# A nanobody against a HicB family antitoxin

The surface this nanobody covers is mostly helical, with acidic side chains beside hydrophobic ones and loops at its edges. It belongs to a type II toxin-antitoxin system HicB family antitoxin from Thermoactinomycetaceae. All structures here are predicted, and each verdict on binding is computed from them rather than measured.

Target sequence: MMKNHYVYPVVFEQAKNNVSFYFPDFPGFVGTHETVAKGISAARDLLEEAILQYEAASKPLPSPSDPKSIKLYDPTDRIVFIDVWMPPDEKNNNE

Starting nanobody: QVQLVESGGGLVQPGGSLRLSCVASGFTSSRDMFNWFRQAPGKEREFVAGVGAITGNPYYADSVKGRFTVSRDDAKNTVYLQMNSLKPEDTGVYYCKRRILRSRETLWGQGTQVTVSS

Computed backbone of the complex, before any changes:
């Protein structure tokens, strides 16, 4: 069954002058931004890229990690759930 | 309007190399994702390689990993596919595909023929 809506956890790490994030389920999908708001926007774009990458390669997406199983190393770290909508291609977009 | 034009295809012997280019005309952005696909006669179009719009990370089909290299030059609005150690099963029409993040628009080029034959 093809899904149109995807939700994945993202770990945000607060630093003195910025915020960083990573996806437990998508190694290498990371970012560092001036504010949480910019970080959330960037994370959504990166999640869309990750989903499109897996779909192009016909690879199954990883299951979203259970937040209870995500190890946090600093008490100020936060888990944020990020979602994207991926409508079917046939609606689409040929010009 | 935006168009994709592939070039660099041709006839090559097994073990040879080719470099494909996909030039995007018109306005593009750093949020454009580009993928290479190929299609042999009588078969479905299959994914070959792509490069992340934001990450810049290359990713490949298992059948070409280690032999093909994808890259992009945003200053020239061009995506490249370097194909080494070519095999007869690499024969087909190679297409460039662009997807625009957020808008979900998809655009295909017209293709360039690659033939690997003795």
């Amino acid at each position: 069954m093809m899904k149109n809506h995807y939700v994945y956890p993202v770990v945000f790490e607060q630093a003195k002058n910025n915020v960083s994030f990573y996806f437990p389920d998508f190694p290498g999908f990371v970012g560092t931004h001036e504010t949480v708001a910019k970080g959330i926007s960037a994370a959504r774009d990166l999640l869309e890229e990750a989903i499109l990458q897996y779909e192009a390669a016909s690879k199954p997406l990883p299951s979203p990690s259970d937040p209870k199983s995500i190890k946090l190393y600093d008490p100020t770290d936060r888990i944020v759930f990020i979602d994207v909508w991926m409508p079917p291609d046939e609606k689409n977009n040929n010009e | 309007q935006v168009q994709l034009v592939e070039s660099g295809g041709g006839l090559v012997q097994p073990g040879g190399s080719l470099r494909l280019s996909c030039v995007a005309s018109g306005f593009t952005s750093s949020r454009d994702m580009f993928n290479w696909f190929r299609q042999a006669p009588g078969k479905e179009r299959e994914f070959v390689a792509g490069v992340g719009a934001i990450t810049g990370n290359p990713y490949y089909a298992d059948s070409v990993k280690g032999r093909f290299t994808v890259s992009r030059d945003d200053a020239k609005n061009t995506v490249y596919l370097q194909m080494n150690s070519l095999k007869p099963e690499d024969t087909g029409v190679y297409y460039c595909k662009r997807r625009i993040l957020r808008s979900r628009e998809t655009l295909w080029g017209q293709g360039t023929q690659v033939t690997v034959s003795s």

Numbering is sequential along each chain, with no antibody scheme. Target residues are marked as such, and all others belong to the nanobody. Each mutant is built on and compared with the current lead, initially the starting design.

## The helical face

What does R102T do in CDR3?

Result: The mutant ranks worse. Arg102 makes a salt bridge with target Asp45 and a backbone hydrogen bond to target Glu48. With threonine, no reliable pose emerges, plausibly because a short, neutral side chain cannot replace that charge pair.

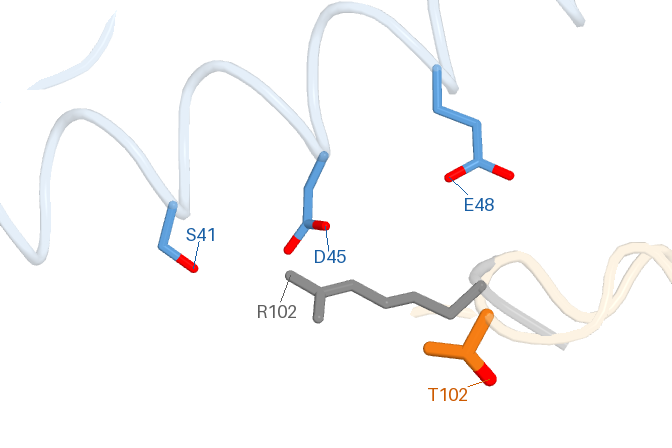
R102T overlaid on the lead's pose near target Ser41, Asp45 and Glu48, with the old side chain gray, the new one orange and target residues blue. These views use one predicted model apiece and draw its polar contacts as dashes; only those that persist from model to model count as bonds in the text.

How does Y59S in CDR2 compare?

Result: It is a poorer predicted binder. Tyr59 rests against target Gln53, whereas the serine mutant cannot be placed with confidence. Serine keeps a hydroxyl, so the missing ring probably matters.

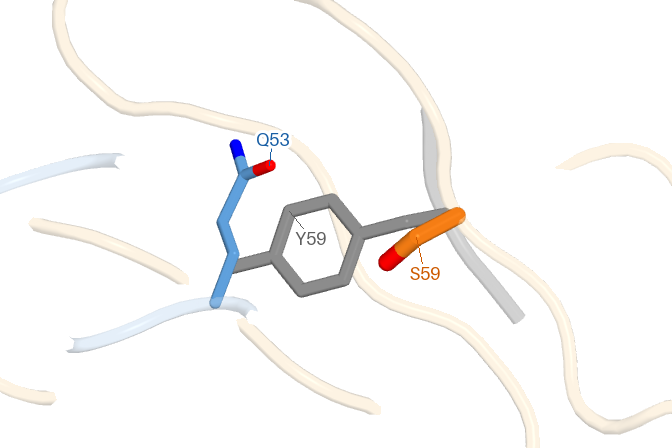
Y59S beside target Gln53.

What follows from the CDR2 pair G52K/T55Y?

Result: This mutant ranks far worse, and its pose is uncertain. Gly52 grazes target Glu49, while Thr55 hydrogen-bonds to that glutamate and lies against target Phe29. Either larger side chain could crowd this spot.

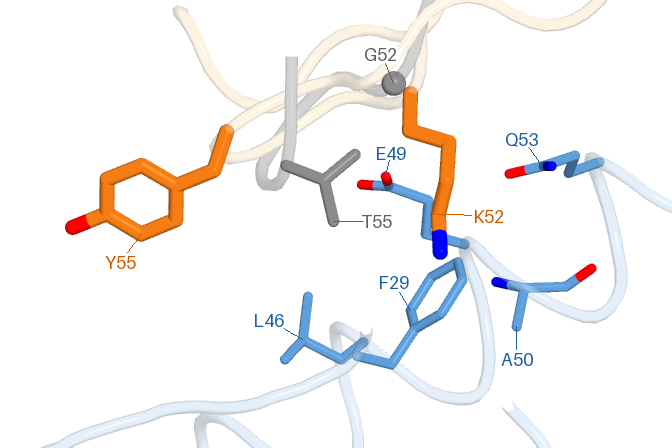
G52K/T55Y overlaid on the lead's pose near target Phe29, Glu49 and Gln53.

And M33R/G52K, spanning CDR1 and CDR2?

Result: A far weaker binder is expected. Met33 covers target Glu49 and Leu52, with Gly52 also near the glutamate. Two positive charges might seem suited to an acidic surface, yet no dependable pose appears, perhaps for lack of room.

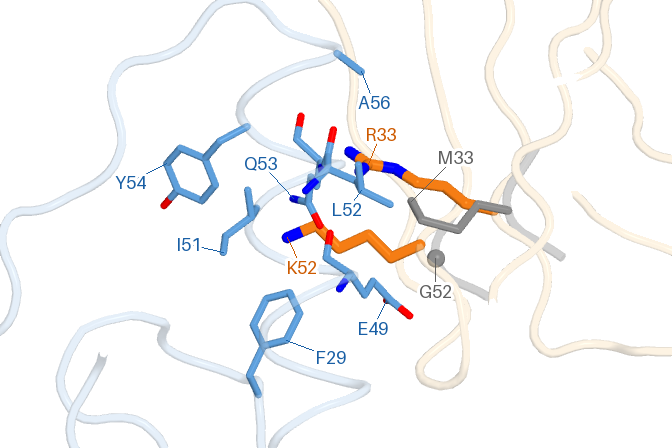
M33R/G52K overlaid on the lead's pose near target Glu49, Leu52 and Gln53.

## The CDR loops around target Leu52 and Gln53

How does D32S/R99V, in CDR1 and CDR3, fare?

Result: It ranks better and becomes the current lead. Position 32 has no lasting target contact either way. Val99 keeps the contact Arg99 makes with target Leu52 but gives up a salt bridge to target Asp89. A compact hydrophobic group may suit the leucine, though neither swap is tested alone.

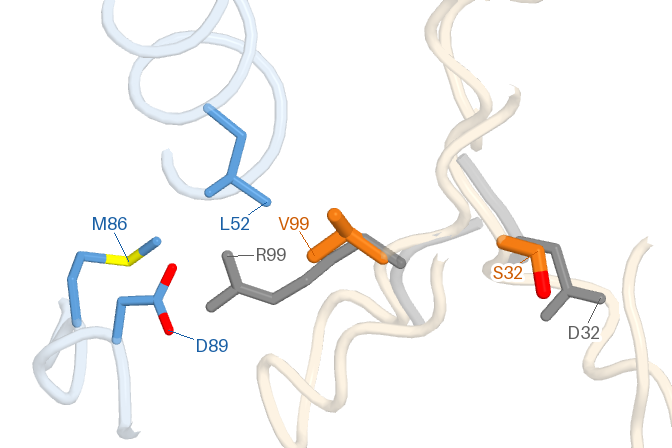
D32S/R99V with target Leu52, Met86 and Asp89.

What happens with G52K/L101R?

Result: The pair makes a far poorer predicted binder, with no trustworthy pose. Leu101 in CDR3 lies against target Glu48 and Glu49. Arginine could in principle pair with them, but the accompanying loss of Gly52 obscures its effect.

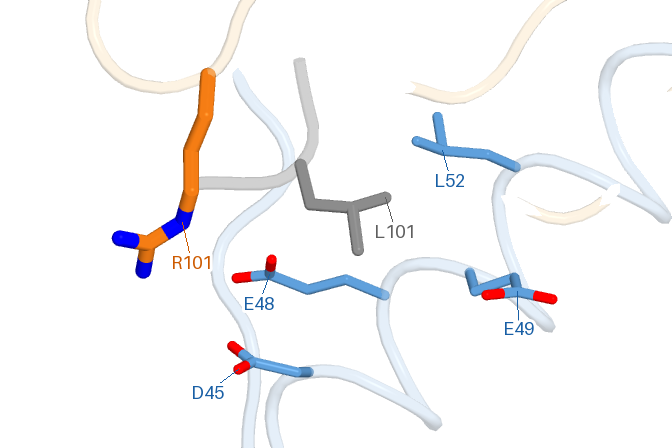
L101R overlaid on the lead's pose near target Glu48, Glu49 and Leu52.

What about N57I in CDR2?

Result: The ranking is about the same, so the swap is not kept. Asn57 has no consistent target contact, and isoleucine only brushes target Gly28, probably too lightly to matter.

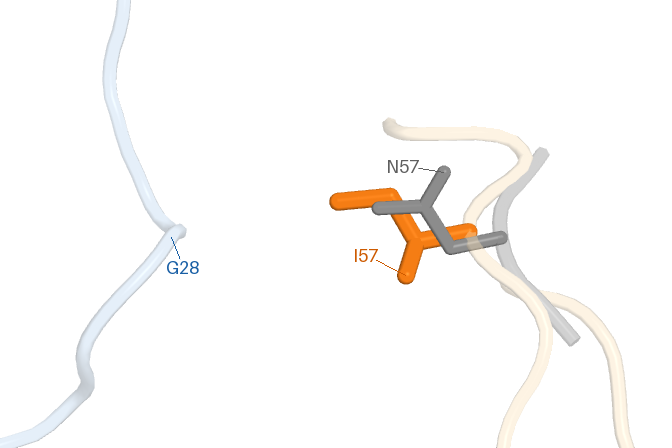
N57I beside target Gly28.

Where does N35V/G52N/Y59R/R102N rank?

Result: It ranks far worse and has no convincing pose. Asn35 and Gly52 lightly touch target Ala56 and Glu49, respectively. The mutant also removes the ring on target Gln53 and the charge paired with target Asp45, so several causes are possible.

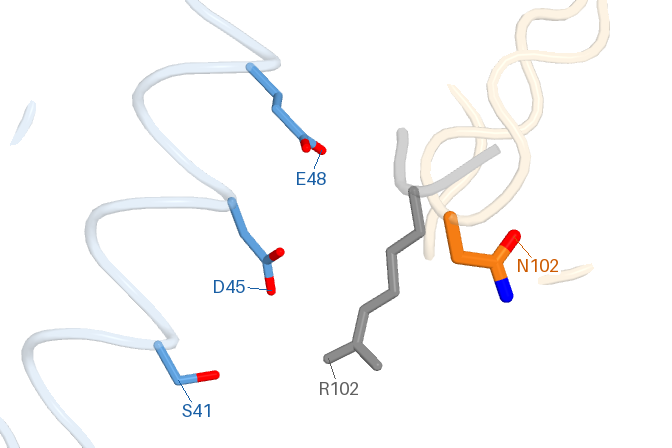
R102N overlaid on the lead's pose near target Ser41, Asp45 and Glu48.

What is the effect of Y59K?

Result: The mutant is expected to be a weaker binder. Lysine still lies against target Gln53, but elsewhere Arg102 loses its salt bridge to target Asp45. A flexible chain may steady the complex less well than a flat ring.

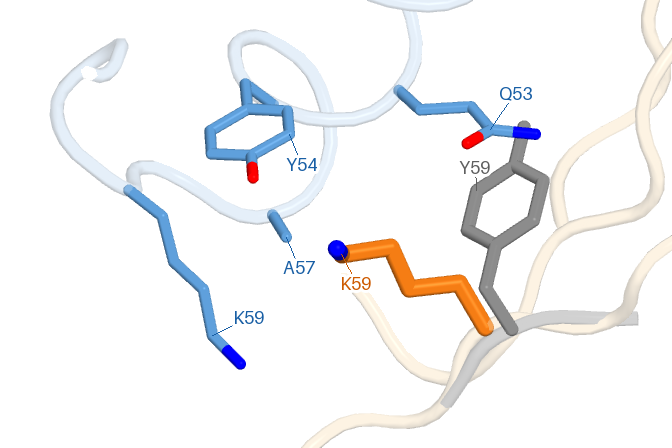
Y59K with target Gln53, Tyr54, Ala57 and Lys59.

How does R31K/G52N/Y59T/L101Y compare?

Result: It is a far poorer predicted binder. In the lead, Arg31 pairs with target Asp45, Tyr59 meets target Gln53, and Gly52 and Leu101 flank target Glu49. Lysine preserves the charge at 31, but the pose is unresolved and no single swap can be blamed.

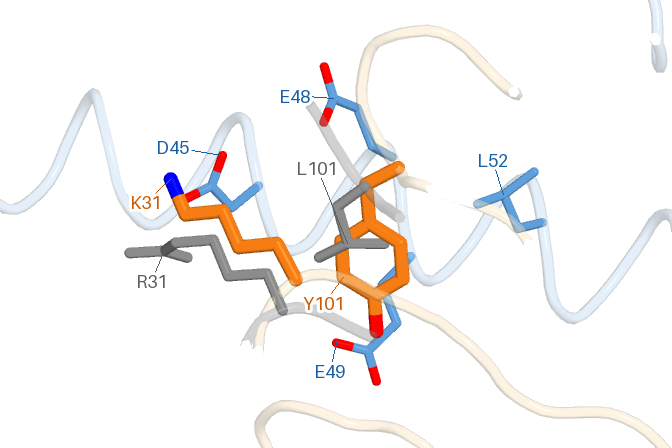
R31K and L101Y with target Asp45, Glu48, Glu49 and Leu52.

What comes of G52R/T55K?

Result: The ranking is far worse, with no reliable placement. Both positions face target Glu49, and lysine removes the Thr55 hydroxyl that can hydrogen-bond to it. Close fit seems to count for more here than opposite charge.

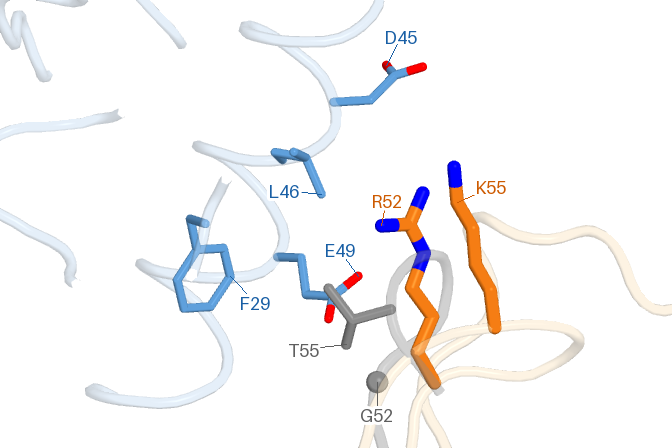
G52R/T55K overlaid on the lead's pose near target Phe29, Asp45 and Glu49.

## The edge by target Phe29

What does M33V/F34M/N57I/T106I do across the three CDRs?

Result: This is a better predicted binder and becomes the current lead. Val33 keeps the methionine's contacts with target Glu49 and Leu52, though not Gln53. Ile57 now settles against target Gly28 and Phe29, while positions 34 and 106 still lack steady contacts.

The pose shifts, and Arg104 trades its links to target Glu55 and Pro87 for packing and a salt bridge with target Glu48, plus a hydrogen bond to the target Trp85 backbone. Since N57I alone changes little, any benefit from it probably depends on the other swaps.

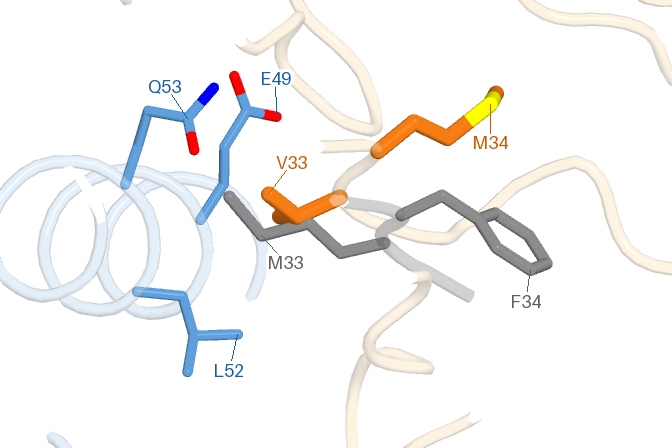
M33V and F34M with target Glu49, Leu52 and Gln53.

How does I57F/R102Y fare?

Result: It is expected to be a far weaker binder. Phe57 leaves target Gly28 and Phe29 and only skims target Gln53. Tyr102 keeps the backbone bond to target Glu48 but loses arginine's hydrogen bond to target Ser41 and salt bridge to target Asp45. New packing by Thr55 and Arg104 apparently cannot compensate.

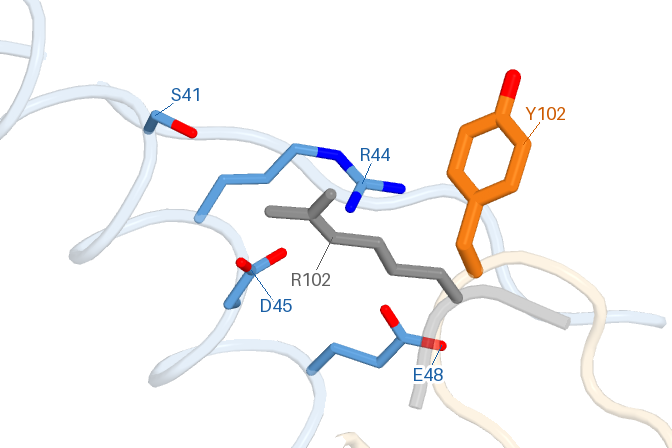
R102Y with target Ser41, Arg44, Asp45 and Glu48.

What about P58T in CDR2?

Result: The mutant ranks better and takes over as the current lead. Neither residue holds a target contact, but Val51 gains a backbone hydrogen bond to target Gln53. Removing proline's constraint may let CDR2 settle more favorably.

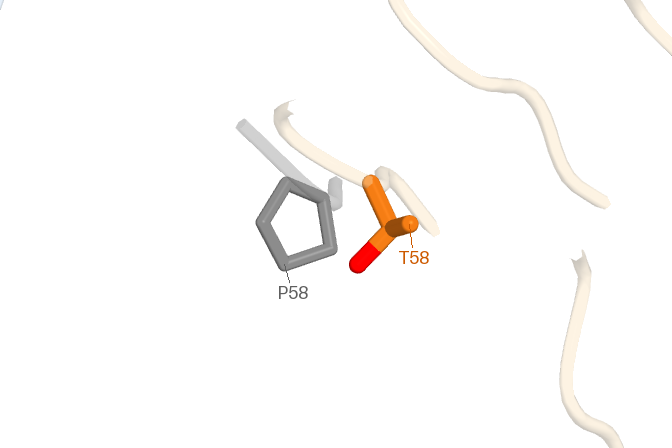
P58T, with no target residue close enough to be drawn.

And I57P, one position earlier?

Result: It ranks far worse. Proline still meets target Phe29 and Leu101 gains contact with target Glu49, but Thr55 loses its backbone hydrogen bond to that glutamate. Proline, rigid and lacking an amide hydrogen, may distort the loop.

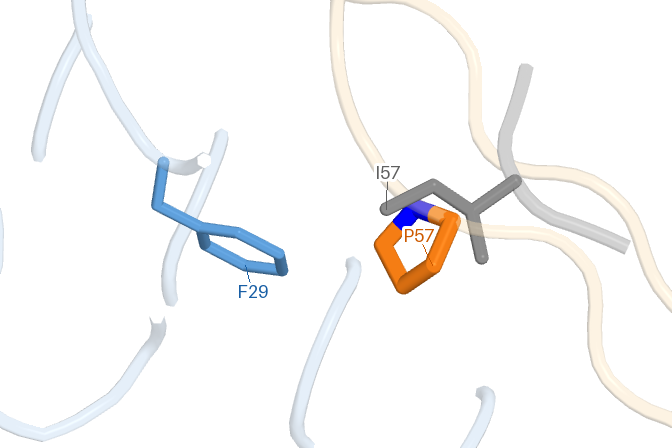
I57P beside target Phe29.

## CDR2 along the helix

How does G50S/I57M/K97R/R102M compare?

Result: The mutant is a poorer predicted binder. Ser50 and the Met57 backbone gain hydrogen bonds to target Gln53, but Asn35 and Val51 lose theirs, and position 57 leaves target Phe29. Arg97 drops the lysine's bond to the target Asn93 backbone. Met102 keeps its backbone bond to target Glu48 but loses target Ser41 and Asp45. Together, these losses seem to outweigh the gains.

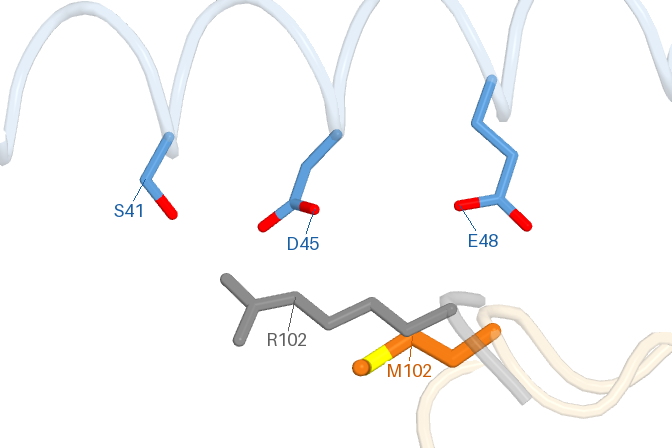
R102M with target Ser41, Asp45 and Glu48.

What follows from V51N/Y59M?

Result: A far weaker binder is predicted. Met59 covers target Gln53 and Tyr54 as tyrosine does, but positions 51 and 35 lose their hydrogen bonds to that glutamine, and Val33 no longer packs against it. Either swap could be loosening this cluster.

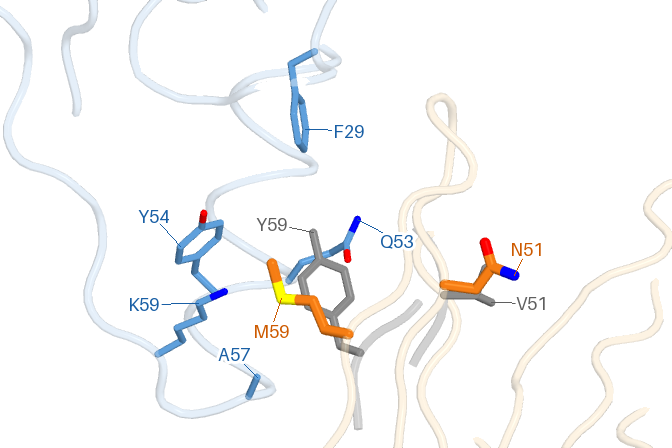
V51N/Y59M with target Phe29, Gln53, Tyr54 and Ala57.

Where does G50P/T55N/K97R/I106L rank?

Result: It ranks far worse, without a dependable pose. In the lead, Gly50 grazes target Gln53, Thr55 bonds to target Glu49, Lys97 reaches target Asn93, and Ile106 has no steady contact. Proline strain or the loss of threonine could be responsible, but neither is isolated.

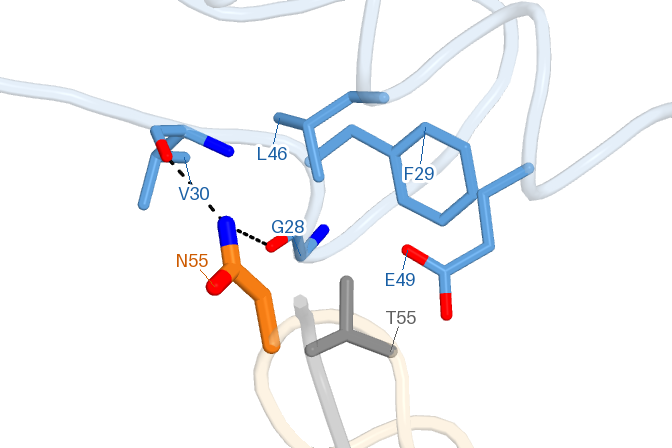
T55N with target Phe29, Leu46 and Glu49.

## What the target wants

The best design carries D32S/M33V/F34M/N57I/P58T/R99V/T106I. It ranks far better than the start, and its interface is predicted with confidence.

Final nanobody: QVQLVESGGGLVQPGGSLRLSCVASGFTSSRSVMNWFRQAPGKEREFVAGVGAITGITYYADSVKGRFTVSRDDAKNTVYLQMNSLKPEDTGVYYCKRVILRSREILWGQGTQVTVSS

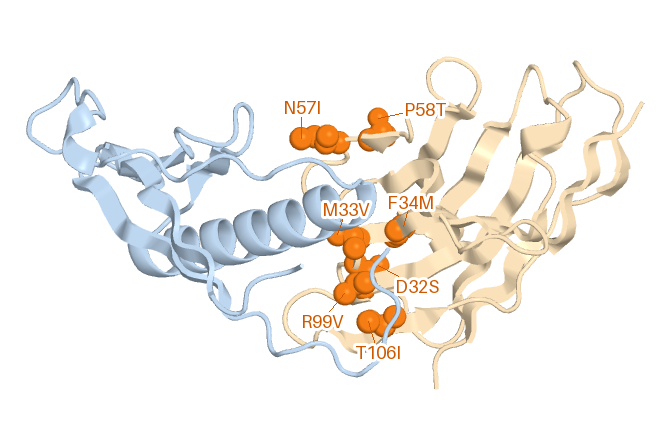
The final complex, with the target pale blue, the nanobody pale orange and side chains that differ from the start as orange spheres.

The predictions favor long, positive side chains at the acidic part of the helix: Arg102 for target Asp45 and Ser41, and Arg104 for target Glu48. Target Glu49 takes a close-fitting CDR2, with backbone hydrogen bonds from Ala53, Ile54 and Thr55, and a further bond from the threonine side chain.

Hydrophobic residues supply much of the packing: Val33 and Val99 on target Leu52, Ile57 on target Phe29, Leu101 on target Glu48, and framework Phe47 on target Ala56 and Ala57. Target Gln53 is best served by the Tyr59 ring and hydrogen bonds from Asn35 and the Val51 backbone.

The predictions argue against replacing Arg102 or Tyr59, and against proline at 57, while threonine is preferred to proline at 58. They also favor keeping Gly52 and Thr55: every mutant altering either ranks far worse, although each carries other swaps too.